# A nanobody against a helix-turn-helix regulator from Paenibacillaceae

The target, a helix-turn-helix transcriptional regulator from Paenibacillaceae, or possibly one domain of it: MLGHVLIPENIGSTGSPDALTHAEREVLQLLAKEKTNKEIALELAISQRTVEYHLASINQKLGVKTRIGAIVKGFELGLLF

The starting nanobody: QVQLQESGGGLVQPGGSLRLSCAASGSTSSIRVMGWYRQDPGKGRELVALINRRGKTLYAGSVKGRFTISRDNAKNTVYLEMSSLKPEDTAVYYCNAVTEDWSGYYRQFWGQGTQVTVSS

Predicted starting complex, target first:
Amino acid sequence: MLGHVLIPENIGSTGSPDALTHAEREVLQLLAKEKTNKEIALELAISQRTVEYHLASINQKLGVKTRIGAIVKGFELGLLF
Amino acid sequence: QVQLQESGGGLVQPGGSLRLSCAASGSTSSIRVMGWYRQDPGKGRELVALINRRGKTLYAGSVKGRFTISRDNAKNTVYLEMSSLKPEDTAVYYCNAVTEDWSGYYRQFWGQGTQVTVSS
Repeated sequence: MLGHVLIPENIGSTGSPDALTHAEREVLQLLAKEKTNKEIALELAISQRTVEYHLASINQKLGVKTRIGAIVKGFELGLLF
Repeated sequence: QVQLQESGGGLVQPGGSLRLSCAASGSTSSIRVMGWYRQDPGKGRELVALINRRGKTLYAGSVKGRFTISRDNAKNTVYLEMSSLKPEDTAVYYCNAVTEDWSGYYRQFWGQGTQVTVSS
């Protein structure tokens, strides 16, 4: 059935909840709890550079430019808890 | 552009209840999300609860089941009903609003804070 679905005009320009990786979802959850990049890195046992990479990817996938935008979109799309 | 005024804080005993209110004024039509954060002295603010225009809510695990966030669209006011209060709920509670402009830019606005103290 889905093989007959026309590509929506916005499919290539907006992210979807299913586009986030497991690591990206973990980063987003901690971001919503007001954790700093350093705190996120420590909690997930990864480098701050890796956290920054994930945040940039989240922003791109969600179509936002800021940390607060990512939190709002994550909340609206059901990605946060 | 958005002003937030909190009220309802105070001193209560453990197990007690409080209701916080946050009235928004100014450019309120651009508000996407409102919520409550709290802060102990010398620490960062932590999320307590969020609510959007459609009434979807999110709670911190530490308050889930005890606190309820709600909104009154006609008054541009958000409430936090707090019950079964514990000493660890003692904090300054801040109202938060997030706006989105026509270009998709998000901005945050904060209230002045209201003190909640839970002690016997």

Numbering is sequential along each chain, with no antibody scheme applied. The site centres on a target helix that presents I68, G69, V72 and F75, with K73 and E76 alongside. L80 and F81 follow in the tail, and the stretch from A32 to K35 forms a polar border.

In the starting nanobody, CDR2 gathers L50, N52, K56 and L58 around target F75, and L58 also reaches the tail. V33 of CDR1 rests on target V72 and F75. CDR3 covers the end of the helix around I68 with V98, Y106 and Q108, while framework Y37 meets target E34.

All structures and binding effects described here are computed, and none is measured. Each round is compared with the baseline, the best design up to that point.

## The rim of the site, from I68 to the tail

Round 1 makes the CDR3 substitution Q108D, and the modelled interface improves. Both the glutamine and the shorter, negatively charged aspartate lie against target I68. No new partner appears, so the contacts do not explain the gain. D108 is carried into the baseline.

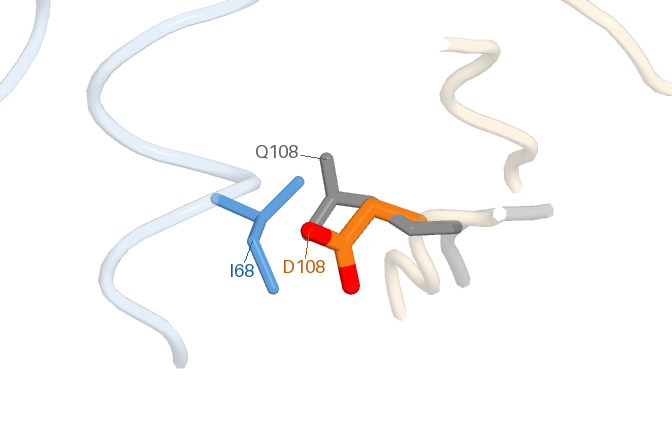
Q108D beside target I68, with the old side chain in gray, the new one in orange and target residues in blue. In every panel, a dashed line is a polar contact in that particular model; only those that persist from model to model count as bonds in the text.

Round 2 tries K56R in CDR2, which is predicted to weaken binding. The lysine lies against target F75 and hydrogen-bonds to its backbone. Arginine keeps both interactions and adds a hydrogen bond to the backbone of target E76. On contacts alone this looks like a gain, a reminder that an extra hydrogen bond need not pay. The lysine stays.

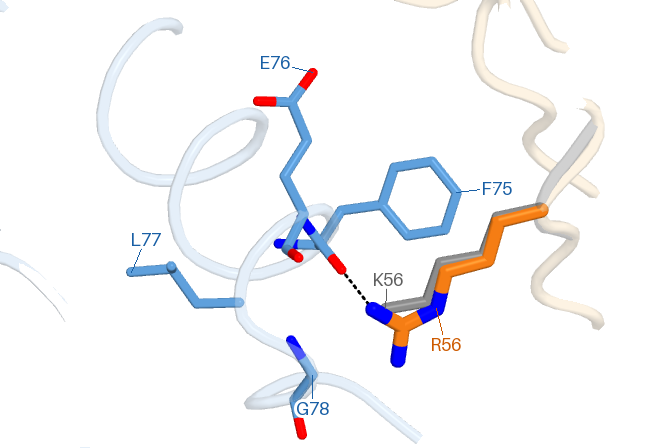
K56R near target F75, E76, L77 and G78, with the old binder laid onto the new pose.

In round 3, R32K in CDR1 has a negative predicted effect. The binder's R32 forms a salt bridge with target E76 while sitting close to the like charge of target K73. With lysine, the model cannot place the nanobody reliably. Since the charge is unchanged, the reach or the broad hydrogen-bonding head of arginine may be what matters. R32 is kept.

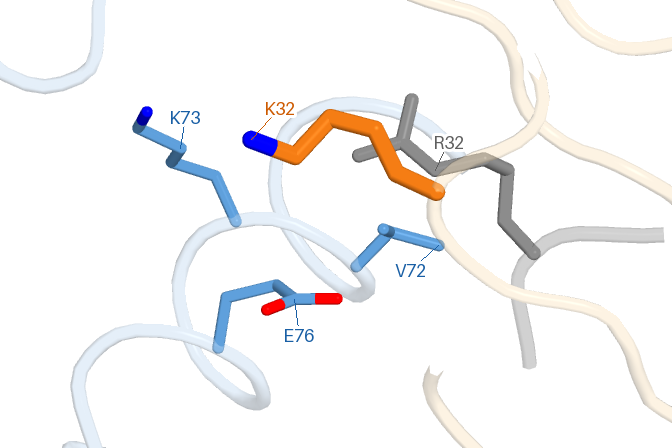
R32K with target V72, K73 and E76.

Round 4 introduces L58N in CDR2, and the modelled interface deteriorates sharply. The leucine spans target F75, L80 and F81, a thoroughly hydrophobic cluster. Asparagine is similar in size but polar, and that surface offers its amide little to bond with. The variant has no dependable pose, so poor chemical matching is an inference, though a natural one. Leucine remains.

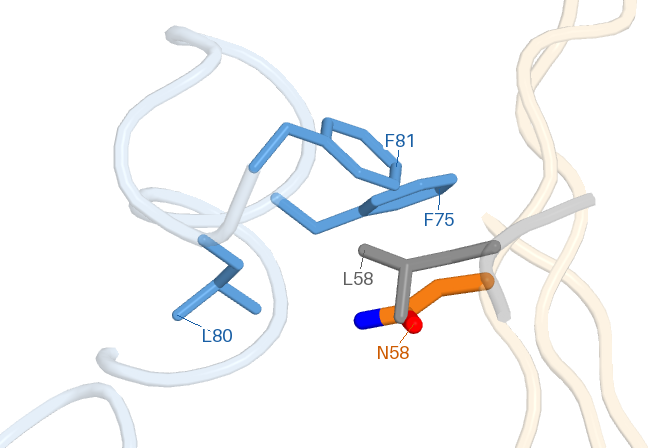
L58N with target F75, L80 and F81.

R32H, in round 5, is predicted to weaken binding. Where arginine makes a salt bridge to target E76, histidine only grazes that residue. It is shorter and mostly uncharged at neutral pH, so it probably cannot supply the same pairing. The baseline is unchanged.

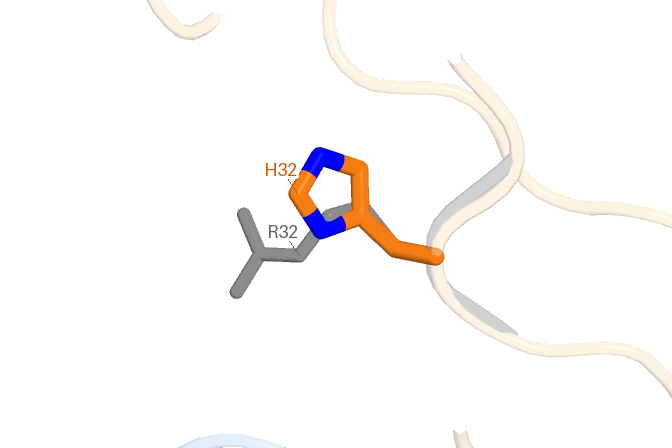
R32H, with the old binder laid onto the new pose and no target residue near enough to be drawn.

Round 6 tests R32L, and the predicted effect is strongly negative. Leucine can form neither a salt bridge nor a side-chain hydrogen bond with target E76, and no trustworthy placement emerges. Removing the positive charge near target K73 evidently does not compensate. Taken together, lysine, histidine and leucine suggest that this position needs both the charge and the geometry of arginine, which stays.

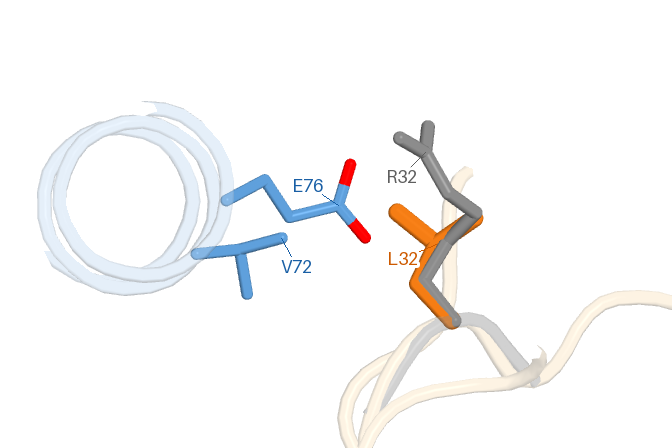
R32L near target V72 and E76, with the variant laid onto the earlier design's pose.

## CDR3 and CDR2 along the target helix

Round 7 combines Y105H and Y106E in CDR3, and the pair is predicted to weaken binding greatly. The binder's Y105 has no consistent contact with the target, whereas Y106 lies across target I68, G69 and V72. A glycine in a helix leaves room for a flat ring to approach closely, and glutamate would put a charge on that nonpolar surface. That makes Y106E the likelier culprit, but the variant's pose is uncertain and the substitutions are not separated. Both tyrosines stay.

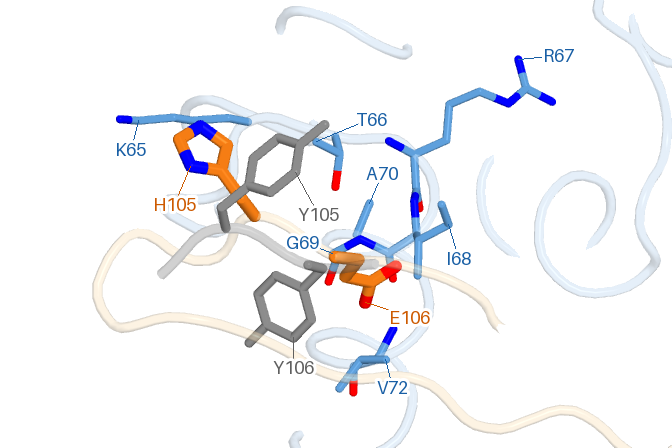
Y105H and Y106E near target residues K65 to A70 and V72, with the variant laid onto the earlier design's pose.

With R107S in round 8, the modelled interface deteriorates. Neither arginine nor serine at this CDR3 position keeps a lasting contact with the target. An effect on the shape of the loop is possible, but the contacts give no explanation. Serine is not adopted.

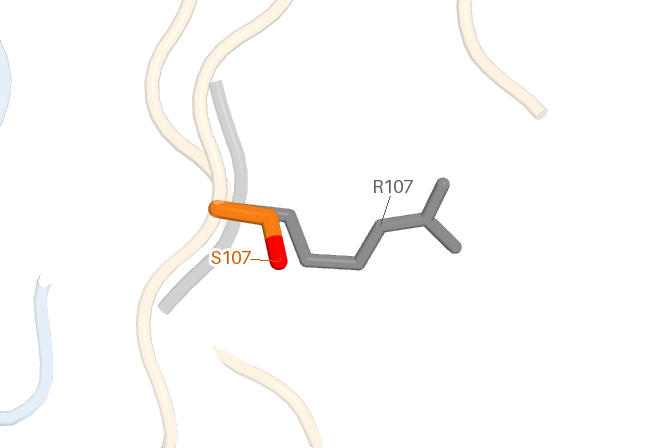
R107S, with the old binder laid onto the new pose and no target residue close enough to appear.

Round 9 pairs L50V with N52L in CDR2, for a large negative predicted effect. Both original residues sit against target F75, and after the change the complex cannot be modelled with confidence. Valine shortens one wall around the phenyl ring, while leucine replaces a small polar amide with a bulkier hydrocarbon. Either could spoil the fit, and neither is carried forward.

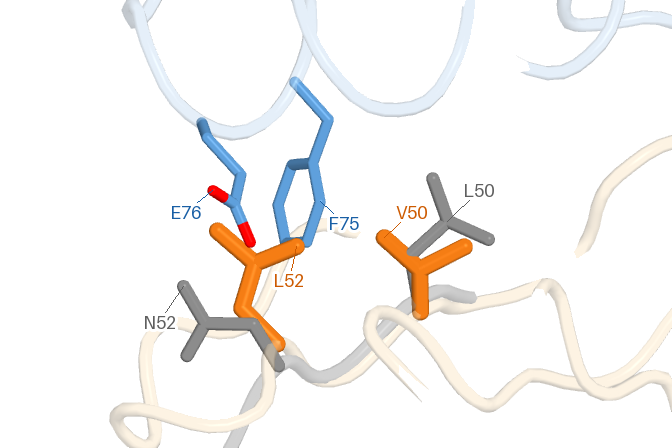
L50V and N52L near target F75 and E76, with the variant laid onto the earlier design's pose.

Round 10 brings V98Y and D108E together in CDR3, and they are predicted to strengthen binding. The valine touches target I68 and V72. Tyrosine keeps these, extends to target I71 and hydrogen-bonds to target E34, so its ring and hydroxyl suit a spot where nonpolar surface meets a polar border. E108 still rests on target I68 but comes close to the like charge of E34. Framework Y37 also gains a contact with target K33.

The tyrosine looks the more plausible source of the gain, although no variant isolates it. Both substitutions enter the baseline.

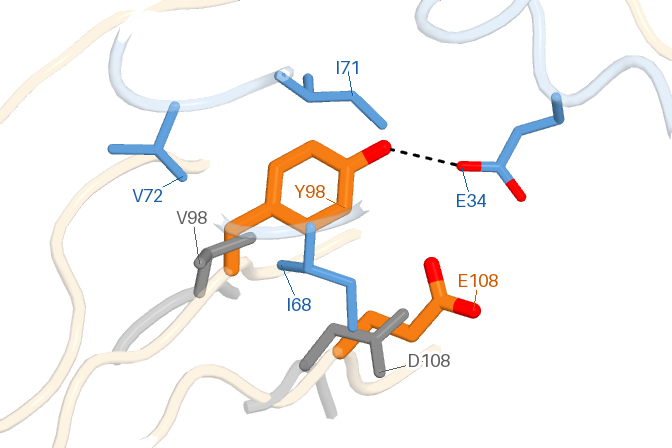
V98Y and D108E with target E34, I68, I71 and V72.

## The F75 patch and the flanking contacts

In round 11, K56D makes the modelled interface deteriorate markedly. The lysine lies against target F75 in this baseline, and aspartate touches F75 and F81, but the whole nanobody shifts. Framework Y37 loses its hydrogen bond to the backbone of target A32 and its contacts with K33 and E34, moving to I68. The binder's Y106 picks up target K73, and E108 hydrogen-bonds to target T66.

These new contacts do not make up the loss. The backbone carbonyls at the end of a helix tend to favor a positive charge, so an aspartate may be unwelcome there. K56 is retained.

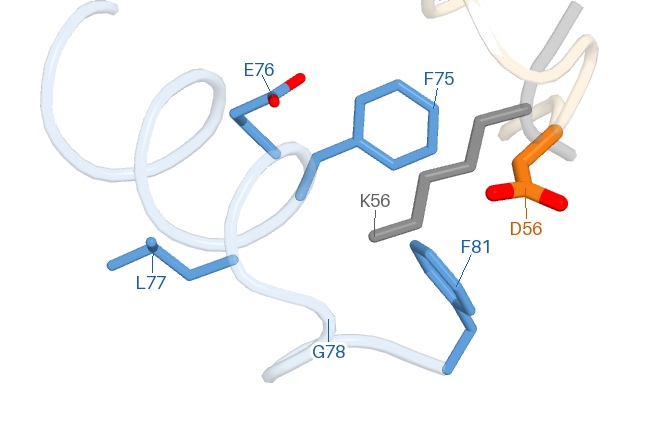
K56D with target F75, E76, L77, G78 and F81.

Round 12 tries N52I with L58Y, and binding is predicted to weaken substantially. In the baseline both positions contact target F75, with L58 also reaching L80 and F81. The variant has no reliable docking arrangement. A branched isoleucine and a larger aromatic ring might crowd this patch, but their separate effects are unknown. Both are set aside.

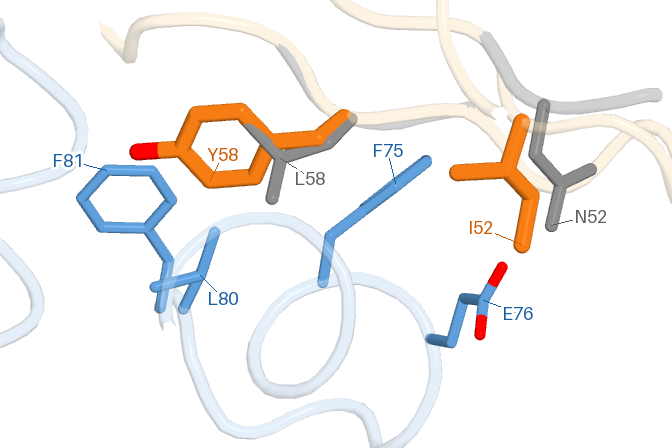
N52I and L58Y near target F75, E76, L80 and F81, with the variant laid onto the earlier design's pose.

For N52S and Y98N in round 13, the predicted effect is strongly negative. Serine preserves the contact with target F75. Asparagine at 98 keeps only target V72, giving up I68, I71 and the hydrogen bond to E34.

The pose shifts, and framework Y37 again leaves target A32, K33 and E34 for I68. The binder's R32 gains packing against target E76, and its E46 comes near the like charge of target E34. The losses point toward the missing tyrosine, though the serine may contribute. The baseline stands.

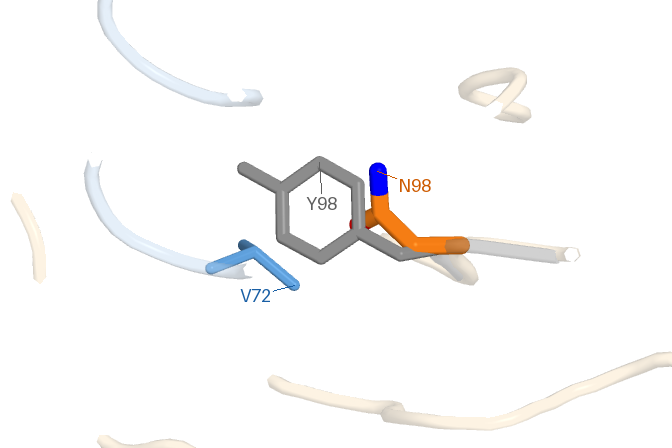
Y98N beside target V72, with the old binder laid onto the new pose.

Round 14 makes K56I, and the modelled interface deteriorates badly. Isoleucine gives up lysine's contact with target F75 and touches F81 instead, so a hydrophobic side chain is not enough here. With arginine, aspartate and isoleucine all faring worse, the position seems to favor a slender, flexible chain with a positive tip. Lysine stays in place.

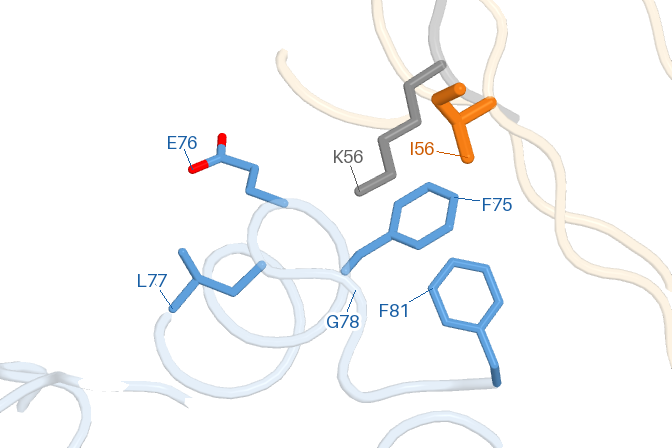
K56I with target F75, E76, L77, G78 and F81.

Y106L, in round 15, is predicted to weaken binding considerably. The tyrosine covers target I68, G69 and V72, whereas leucine contacts V64 and K73 instead. Framework Y37 and L47 both lose touch with target K33. Because leucine is also hydrophobic, the result suggests that the broad, flat shape of the ring matters on this part of the helix. Y106 is kept.

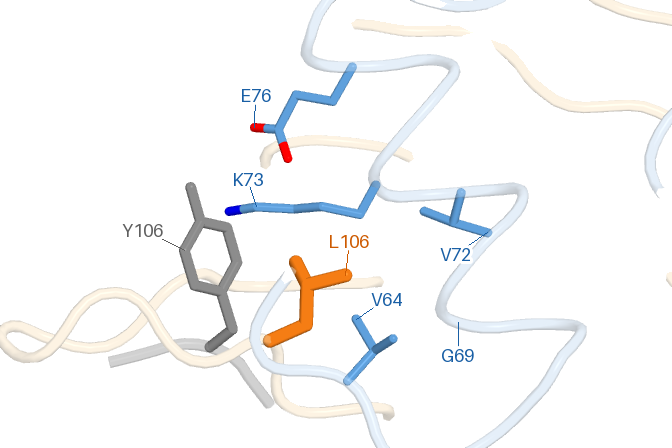
Y106L near target V64, G69, V72, K73 and E76, with the old binder laid onto the new pose.

Round 16 tests N52H, whose predicted effect is negative and large. Asparagine sits against target F75, and with histidine the model settles on no convincing pose. The ring may be too bulky for the space. That would fit the earlier leucine and isoleucine variants, but those came with other substitutions, as did the smaller serine, which also fared poorly. Asparagine remains.

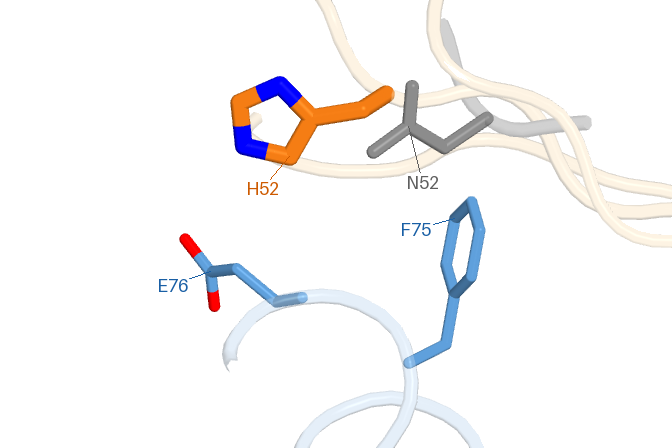
N52H with target F75 and E76.

## CDR3, CDR1 and the hydrophobic face

Round 17 introduces R107T, and the modelled interface improves. Arginine and threonine each only brush target I68, so the contacts do not account for the difference. Simply removing the charge is an incomplete explanation, since serine fares worse in round 8, albeit on an earlier baseline. The branched threonine may suit the conformation of CDR3, but that is conjecture. T107 joins the baseline.

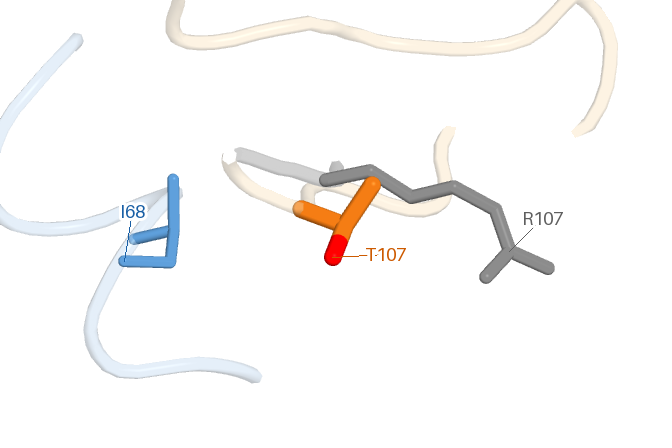
R107T beside target I68.

In round 18, V33Y in CDR1 is predicted to weaken binding severely. The binder's valine fits against target V72 and F75 in the middle of the site, and with tyrosine the placement of the nanobody becomes uncertain. There is probably too little room for a ring between the two surfaces. V33 stays.

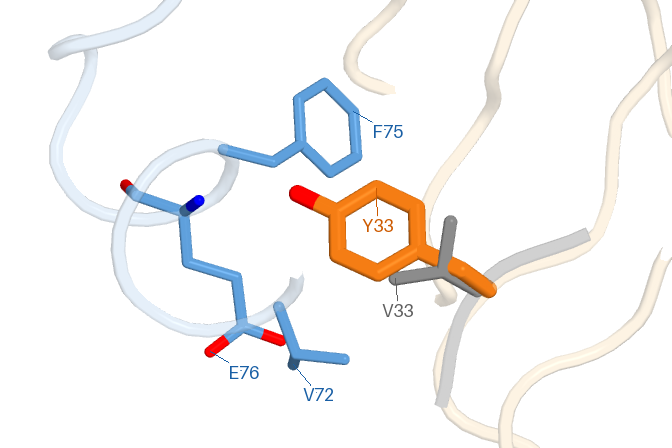
V33Y near target V72, F75 and E76, with the variant laid onto the earlier design's pose.

Round 19 combines L58G and Y106L, and the predicted effect is negative. Glycine loses target L80 and only skims F75 and F81, while leucine at 106 loses V72 and makes faint contact with I68 and G69. Framework Y37 lets go of target A32, K33 and E34. In exchange, the binder's L50 reaches target F81, K56 rests against E76, and E108 forms a salt bridge with R67.

This rearrangement may explain why the loss is milder than for Y106L alone, although the baselines differ. Neither substitution is kept.

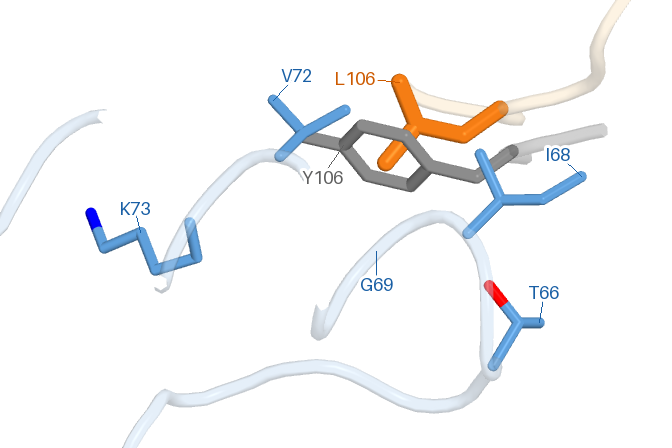
Y106L with target T66, I68, G69, V72 and K73.

## What this target wants from a binder

The best design overall is the baseline from round 17, which differs from the start by V98Y, R107T and Q108E, the last reached by way of aspartate. It is predicted to bind far better than the starting nanobody, and its modelled interface carries moderate confidence.

Its sequence: QVQLQESGGGLVQPGGSLRLSCAASGSTSSIRVMGWYRQDPGKGRELVALINRRGKTLYAGSVKGRFTISRDNAKNTVYLEMSSLKPEDTAVYYCNAYTEDWSGYYTEFWGQGTQVTVSS

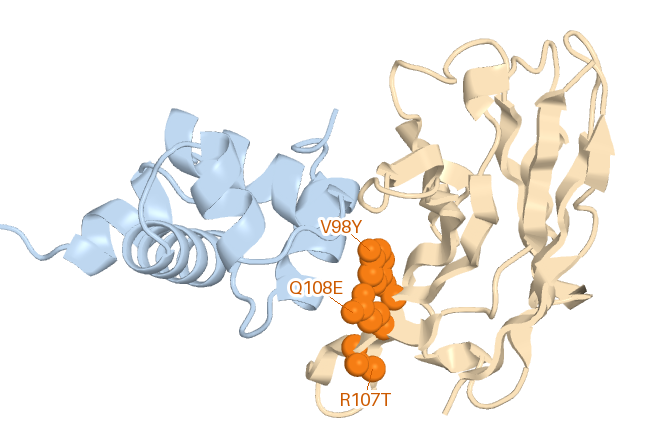
The whole final complex, with the target in pale blue, the binder in pale orange and the side chains that differ from the start as orange spheres.

The predictions favor close coverage of the target's hydrophobic helix face. At the I68 end, that means tyrosine at binder position 106, over G69 and V72, and tyrosine at 98, reaching I71 and hydrogen-bonding to E34. Around target F75, they favor a compact valine at 33, leucine at 50, a small asparagine at 52 and a leucine at 58 that extends to L80 and F81. The evidence for positions 50 and 98 comes only from paired substitutions.

At the edges, the predictions favor arginine at binder position 32 for the salt bridge to target E76, and lysine at 56, which in the final model hydrogen-bonds to the backbone of target F75 and E76. Framework Y37, L47 and W110 meet the target's border from A32 to E34, and several poorer variants lose Y37's contacts there. Threonine at 107 and an acidic residue at 108 are favored too, for reasons the contacts leave open.

The predictions argue against extra bulk at 33 or 52, a polar residue at 58, a negative or purely hydrophobic side chain at 56, and loss of the rings at 98 and 106. Even swapping lysine and arginine at 32 or 56 is predicted to cost binding, so shape appears to matter here along with charge.